# Shaping a nanobody against an AMP-binding enzyme C-terminal domain

The target, an AMP-binding enzyme C-terminal domain-containing protein from unclassified Candidatus Hydrogenedentes: MFKTGGENVFPCEIETVLEAHPAVLYSAVIAAPDNIYDEVAHAHVMVVPGAKVTVEELEAWCREHLASFRVPRILRIHPSLPLLASGKVDKLRLREMTEET

The starting binder, a nanobody (VHH) of 125 residues: QVQLVESGGGSVQAGGSLRLSCAASGNTSNILVMGWFRQGPGKEREGVASIRIRSSLTYYTDSVKGRFTISQDNAKNTIYLQMNSLKPEDTAMYFCAGKARLRGPSGSPITKVYWGRGTQVTVSS

Co-folded model of the target and the binder:
């Protein structure tokens, strides 16, 4: 959980909406610093094989299913995401990878 | 729980064909989509093909379109990848994956992705 402009944001709520999209295999939402809102959502998505979905399409999907303050500020599609042994996305490793590049 | 077991990997010369199988067992009725990924030496794992289980709709990455065909046999809870006109760049470990709908802690729907262990495909020139 983190706060965006005083509103509570739960990454799992955003991840559930993203993963309901037919083209999405995995997602991970992490908090990123923002000068105005304290923290905002950055979404990282791995798509099912062969999907031709765009970032713009997934952003529109989020706007359709989420309140505006929960919509990811940035959404990126990745060829793969780092995974924990549990099968969940390794958000610590993902944050390190995105900060380095 | 769902278990995925791949088979059908091996070595073949360029231009040859192989057929991979991925058998699903356990609570398979909730699987929404299955597919294949591959990882070549020194490369990231990439998507190859996927199939929507209920609709039988199929999807392919551009590099395999026209050469690979994904299909299913629902009676056996198995998907197949027919790989024709194989090229040396198709050499990789091929992984089966399945996305299933489950009940979360409060009974809310969630999804989970299951992976097989992989099967090696080697294409020599």
């Amino acid at each position: 959980m983190f706060k965006t402009g005083g509103e509570n944001v739960f990454p799992c709520e955003i991840e559930t909406v993203l993963e309901a999209h037919p083209a999405v295999l995995y997602s991970a939402v992490i908090a990123a610093p923002d000068n105005i809102y304290d923290e905002v959502a950055h979404a990282h998505v791995m798509v099912v094989p062969g999907a031709k979905v765009t970032v713009e399409e997934l952003e529109a999907w989020c706007r359709e299913h989420l309140a505006s303050f929960r919509v990811p500020r940035i959404l990126r599609i990745h060829p793969s995401l780092p995974l924990l042994a549990s099968g969940k996305v390794d958000k610590l490793r993902l944050r390190e990878m995105t900060e380095e590049t | 729980q769902v278990q995925l077991v791949e088979s059908g990997g091996g070595s073949v010369q360029a231009g040859g064909s192989l057929r991979l199988s991925c058998a699903a067992s356990g609570n398979t009725s909730n699987i929404l989509v299955m597919g294949w990924f591959r990882q070549g030496p020194g490369k990231e794992r990439e998507g190859v093909a996927s199939i929507r289980i209920r609709s039988s709709l199929t999807y392919y990455t551009d590099s395999v379109k026209g050469r690979f065909t994904i299909s299913q046999d629902n009676a056996k809870n198995t998907i197949y990848l027919q790989m024709n006109s194989l090229k040396p760049e198709d050499t990789a470990m091929y992984f089966c994956a399945g996305k299933a709908r489950l009940r979360g802690p409060s009974g809310s729907p969630i999804t989970k992705v299951y992976w097989g262990r992989g099967t090696q495909v080697t294409v020599s020139s």

Residues are numbered sequentially along each chain, not by an antibody scheme. All structures and effects described here come from computation rather than experiment.

The site on the target combines strand residues L25, Y26 and M46 with a helix bearing E19 and two loops, H21 to V24 and V48 to K52. In the starting model, the binder's framework residue F37 rests on target L25, M46 and P49, while framework W115 lies against target Y26 and hydrogen-bonds to it. In CDR2, S50 touches target P49 and bonds to its backbone, and Y59 covers target G50. In CDR3, K99 bonds to the backbone of target E19 and V24, and V113 sits on target L25 and Y26. The binder's K65 lies near a like charge, target K52.

Each mutant is built on the best design so far and compared with it. Replacements always refer to the binder.

## The CDR loops around the site

The N30->S/R54->A/L102->V variant is predicted to bind the target better. These positions belong to CDR1, CDR2 and CDR3, respectively, and none is in steady contact with the target before or after. The contacts therefore do not explain the gain, nor can it be assigned to any one replacement. All three are carried forward.

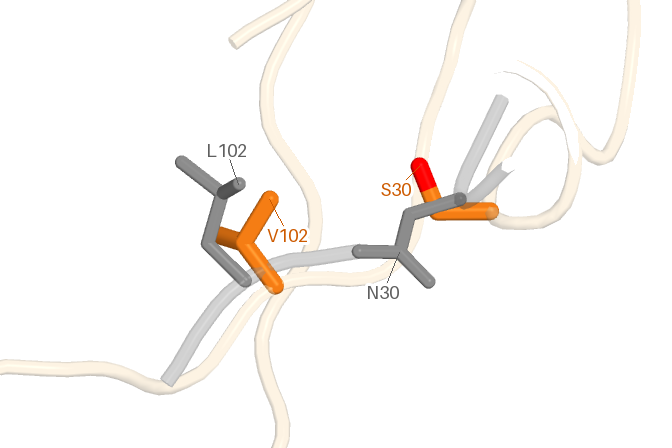
N30->S and L102->V, with no target residue near enough to draw; in the close-ups, old side chains are gray, new ones orange and target residues blue. These views use one predicted model apiece and draw its polar contacts as dashes; the description keeps to bonds found in a majority of the models.

With S50->Y/Y59->I/V113->W, the predicted association with the target deteriorates sharply, and the model no longer places the binder reliably. The old side chains lie against target P49, G50, and L25 and Y26, respectively. Tyrosine and tryptophan are much larger than serine and valine, so crowding is a plausible cause, although there are no dependable new contacts to check. The mutant is discarded.

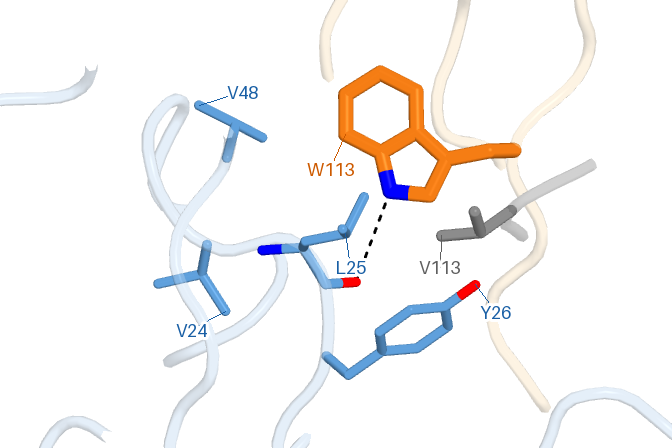
V113->W beside target V24, L25, Y26 and V48.

Modeling suggests that, upon S50->R/Y59->R/V113->I, the binder loses much of its affinity. The same positions are involved, and again no trustworthy complex emerges. The arginines bring long, charged side chains to the largely nonpolar P49 and G50 of the target, in a loop that already carries the positive K52. That looks a poorer match than the modest step from valine to isoleucine, but the effects are not separated. None of the three is kept.

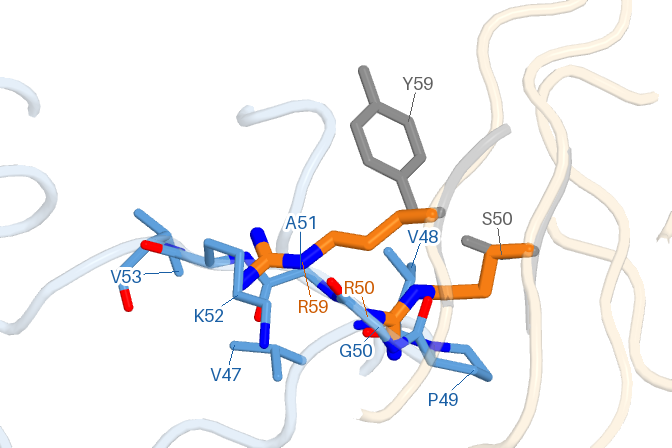
S50->R and Y59->R, laid onto the earlier design's pose, with target V47 through V53.

## CDR3, CDR1 and the target's E19–V24 stretch

R52->L/K99->I is a large predicted loss for binding, and leaves the binder's position uncertain. In the best design so far, R52 of CDR2 only grazes target P22, whereas K99 hydrogen-bonds to the backbone of target E19, H21 and V24. A lysine's ammonium group is well suited to a cluster of backbone carbonyl oxygens, and isoleucine has nothing to offer them. Losing this anchor is the likelier explanation, though the change at 52 may contribute. The pair is dropped.

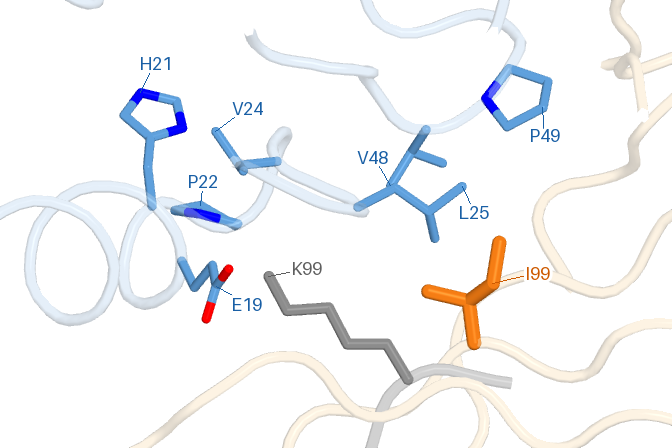
K99->I with target E19, H21, P22, V24, L25, V48 and P49.

Our model suggests that K99->A/I110->L hinders recognition of the target. A99 gives up the lysine's backbone bonds and merely brushes target L25. Position 110, also in CDR3, goes from a faint touch on target T16 to lying against target K88, and the whole binder shifts. Its V33 now meets target L25, S50 meets V48, and R52 bonds to the backbone of P22. In exchange, S50 loses its bond to target P49, Y59 leaves G50, and V113 leaves L25. This fits the idea that K99 holds the binder in register, and both original residues stay.

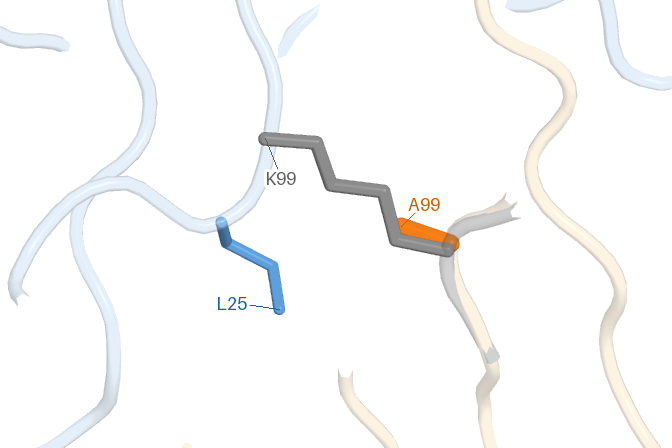
K99->A near target L25, with the old binder laid onto the new pose.

As for V33->A, the binder is predicted to end up binding far worse, with no well-defined placement. V33, in CDR1, has only light contact with target P22 and V48, so the contacts alone do not account for so large an effect. The valine may fill a space between these nonpolar residues or support the neighboring binder loops. Valine is retained, and this single replacement shows that a lightly touching residue can still matter to the prediction.

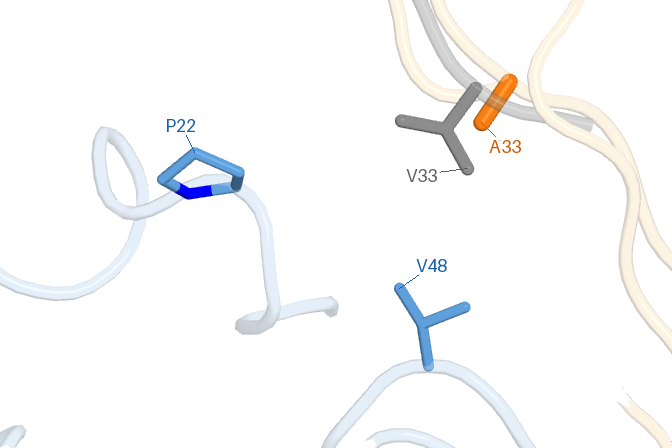
V33->A with target P22 and V48.

## Along CDR2 and CDR3

The L57->E variant is computed to bind the target better. Neither the leucine nor the glutamate at this CDR2 position makes a lasting contact with the target. Glutamate generally suits a solvent-exposed position better than leucine does, but no interaction across the interface explains the improvement. E57 joins the best design so far.

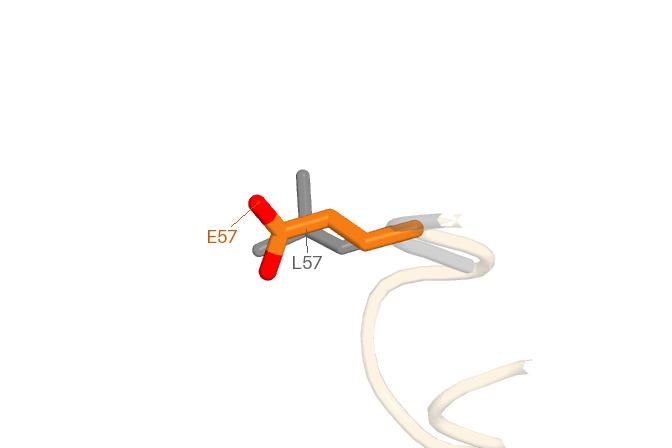
L57->E, with no target residue close enough to be drawn.

With S50->P/Y59->S, the modeled association weakens greatly, and no reliable arrangement of the two proteins is found. Proline lacks the hydroxyl and the backbone NH of serine, so it cannot donate a hydrogen bond to target P49, and it may distort the binder's backbone. Serine at 59 leaves little side chain to cover target G50. Either change could loosen the hold on this loop, and neither is adopted.

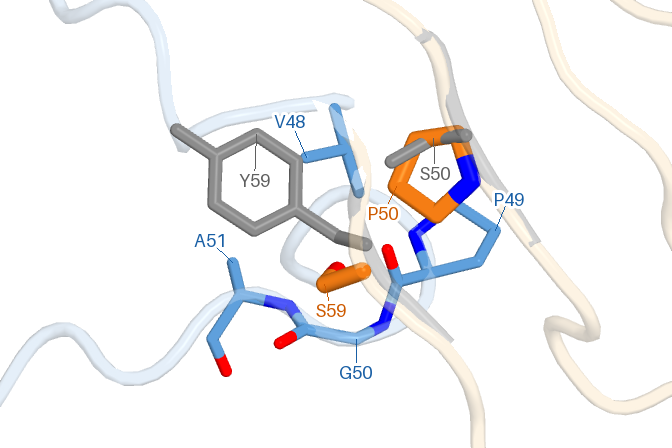
S50->P and Y59->S, laid onto the earlier design's pose, with target V48, P49, G50 and A51.

Modeling suggests that, upon T111->V, the binder loses affinity. In the best design so far, T111 of CDR3 hydrogen-bonds to the backbone of target E19. Valine has nearly the same shape and still rests against E19, but it has a methyl group in place of the hydroxyl, and the bond disappears. The close match in size points to the hydrogen bond as the useful feature, and the threonine stays.

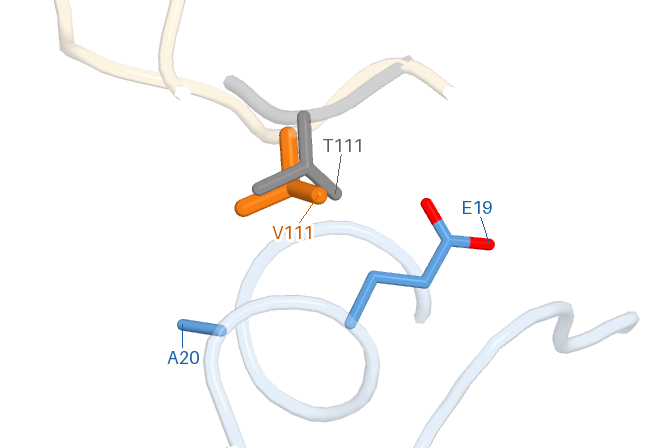
T111->V next to target E19 and A20.

K99->I/V113->S is a heavy loss for predicted binding, with no dependable complex to inspect. Isoleucine again removes the means of bonding to the backbone of target E19, H21 and V24, while serine puts a small polar group where valine lay on target L25 and Y26. The pair is set aside. Every mutant lacking K99 has fared worse, which implicates the lysine, although each also carries a second replacement.

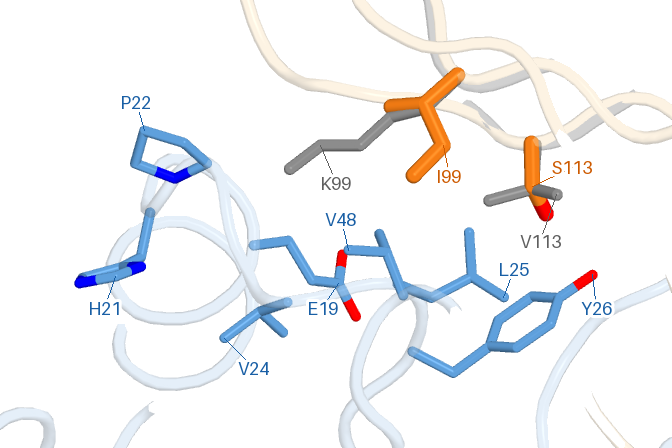
K99->I and V113->S, laid onto the earlier design's pose, with target E19, H21, P22, V24, L25, Y26 and V48.

## Binder position 52 and target P22

Our model suggests that R52->Y/P109->E enhances recognition of the target. Where arginine hardly reached target P22, tyrosine lies against it and hydrogen-bonds to its backbone. Aromatic rings often pair well with the ring of proline. In CDR3, P109 had a marginal contact with target T16, and E109 has no stable contact at all. The new interactions make Y52 the more obvious contributor, but the gain belongs to the pair, and both are carried forward.

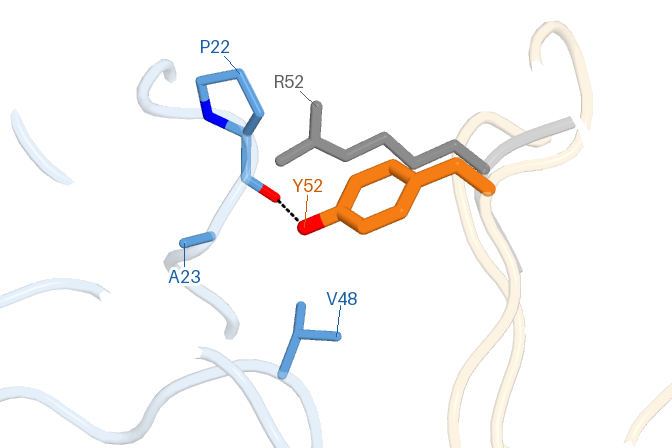
R52->Y with target P22, A23 and V48.

As for Y52->N/A54->S/G104->L, the binder is expected to bind worse. Asparagine can form hydrogen bonds, yet here it keeps neither the bond nor the packing with target P22. Position 54 in CDR2 and position 104 in CDR3 have no steady target contact in either form. The lost tyrosine is the visible difference, though indirect effects of the other two remain possible. The best design so far is unchanged.

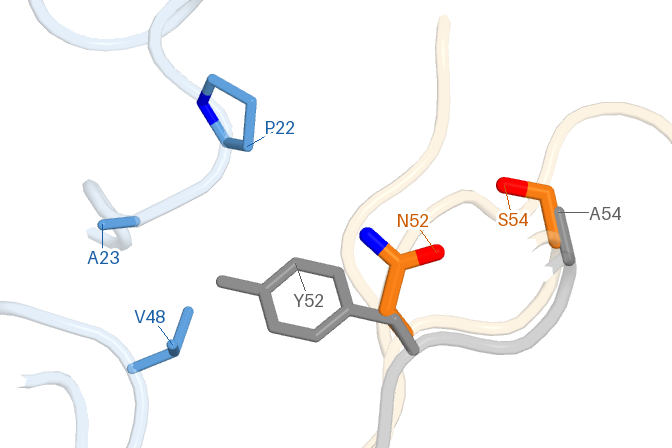
Y52->N and A54->S with target P22, A23 and V48.

The Y52->F variant shows no predicted gain and no loss. Without the hydroxyl, the bond to the backbone of target P22 is gone, but the ring stays on P22 and also reaches target V48, as does the binder's S50. The hydrogen bond thus seems dispensable, or is offset by the added nonpolar contact. With no advantage to phenylalanine, Y52 remains.

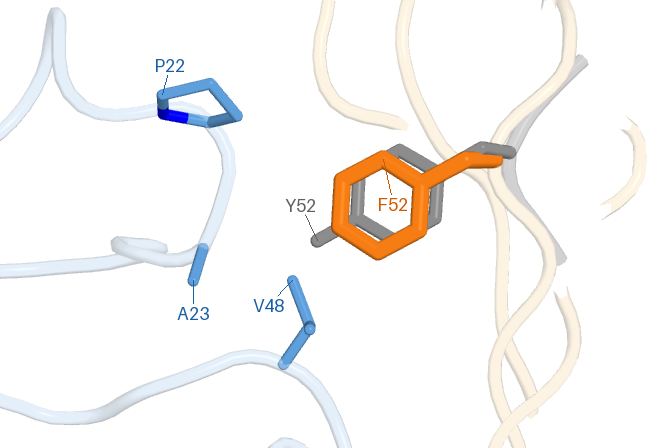
Y52->F with target P22, A23 and V48.

With Y52->I, the computed association deteriorates. Isoleucine is hydrophobic, like phenylalanine, but shorter and branched, and it makes no sustained contact with the target. The binder's S50 again picks up target V48, which evidently does not make up for leaving P22. Taken together, these two single replacements suggest that position 52 needs the reach and flat face of an aromatic ring. Tyrosine is kept.

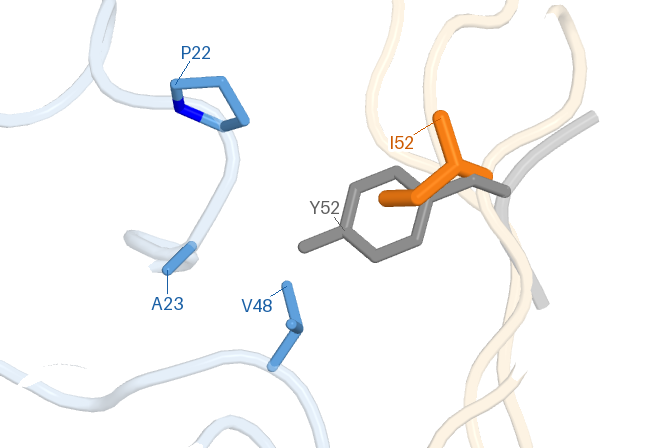
Y52->I with target P22, A23 and V48.

## CDR2 and the target's V48–K52 loop

Modeling suggests that, upon Y52->G/Y59->F, the binder loses a great deal of affinity and can no longer be positioned with confidence. Glycine removes the whole side chain that engaged target P22 and makes CDR2 more flexible. Phenylalanine preserves the ring that covered target G50, so position 52 is the stronger suspect, though Y59->F is not tested alone. The mutant is not taken further.

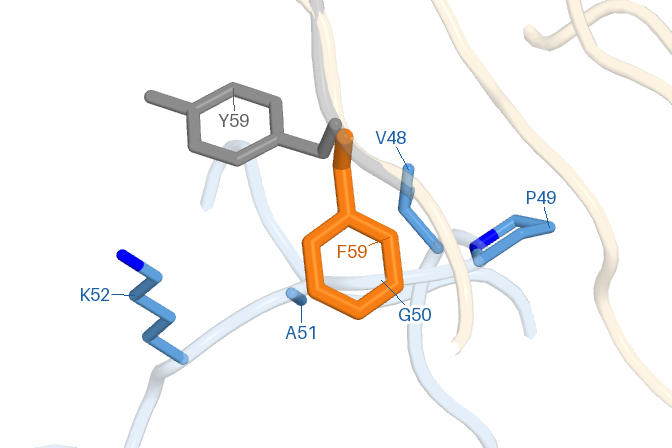
Y59->F, laid onto the earlier design's pose, with target V48, P49, G50, A51 and K52.

V33->I/S50->M/Y52->S is a major loss for binding in the model. I33 lies on target V48, as V33 does in the best design so far. M50 spreads over target L25, V48 and P49 but lacks the serine's backbone bond, and S52 loses hold of target P22. Nearby, the binder's Y59 moves from target G50 to V48, F37 leaves P49, and V113 leaves L25. The methionine may win its contacts by displacing its neighbors, on top of the cost of the missing ring at 52. All three replacements are discarded.

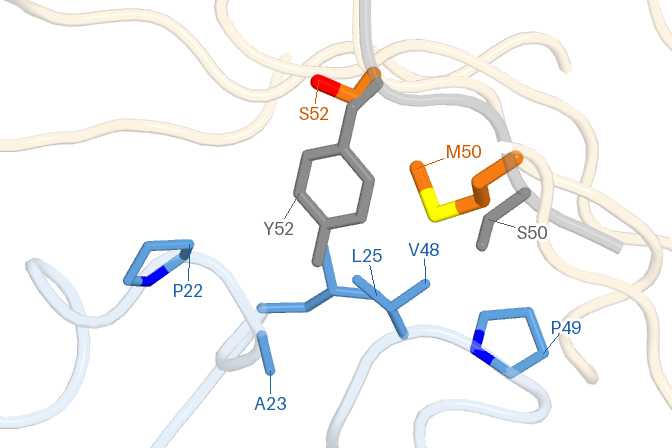
S50->M and Y52->S with target P22, A23, L25, V48 and P49.

Our model suggests that Y59->L enhances recognition of the target. Leucine keeps the contact with target G50 and extends it to A51. Glycine and alanine present a low surface that a compact nonpolar side chain may fit more closely than tyrosine does. The isoleucine, arginine, serine and phenylalanine tried here all came with other replacements, so their own effects are unknown. L59 is carried forward.

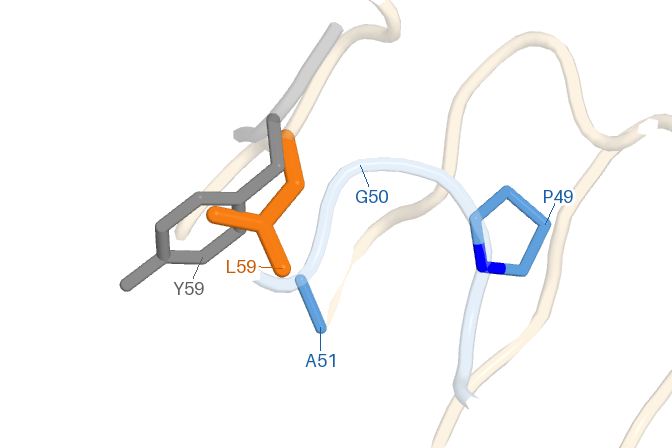
Y59->L with target P49, G50 and A51.

## The whole interface

The best design overall carries N30->S/R52->Y/R54->A/L57->E/Y59->L/P109->E together with L102->V. It is predicted to bind far better than the starting nanobody, and its interface is modeled with confidence.

Its sequence: QVQLVESGGGSVQAGGSLRLSCAASGNTSSILVMGWFRQGPGKEREGVASIYIASSETLYTDSVKGRFTISQDNAKNTIYLQMNSLKPEDTAMYFCAGKARVRGPSGSEITKVYWGRGTQVTVSS

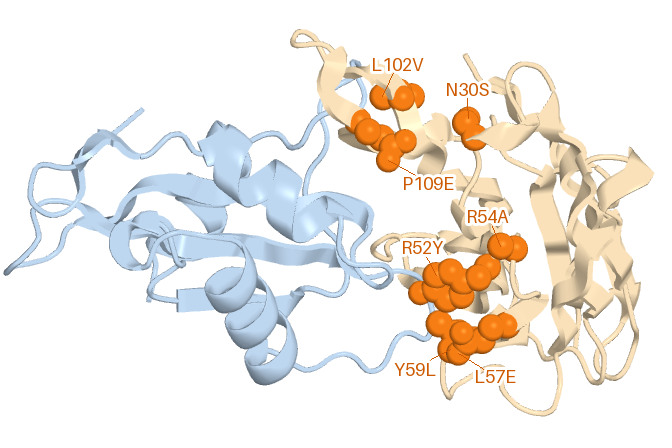
The final complex, with the target in pale blue, the binder in pale orange and the side chains that differ from the start as orange spheres.

The predictions favor a binder that covers the target's nonpolar patch and hydrogen-bonds to the exposed backbone around it. Binder F37, V113 and W115 cover target L25, Y26, M46 and P49, and in the final model D62 forms a salt bridge with target K52. Of these binder residues only V113 was varied, and never alone.

Toward the target's E19–V24 stretch, the models prefer lysine at 99 for the backbone bonds, the threonine hydroxyl at 111, and an aromatic ring, tyrosine or phenylalanine, at 52 against P22. The T111 bond is not among the final model's steady contacts, so its support comes from the earlier mutant. Toward the V48–K52 loop, they prefer valine at 33, a small hydrogen-bond donor such as serine at 50, and leucine at 59.

The predictions disfavor shrinking V33, removing the ring at 52 or the hydroxyl at 111, and combinations that make position 99 nonpolar or put a bulky residue or proline at 50. Replacements away from the interface can also improve predicted binding, as L57->E does, but the contacts offer no rule for choosing them.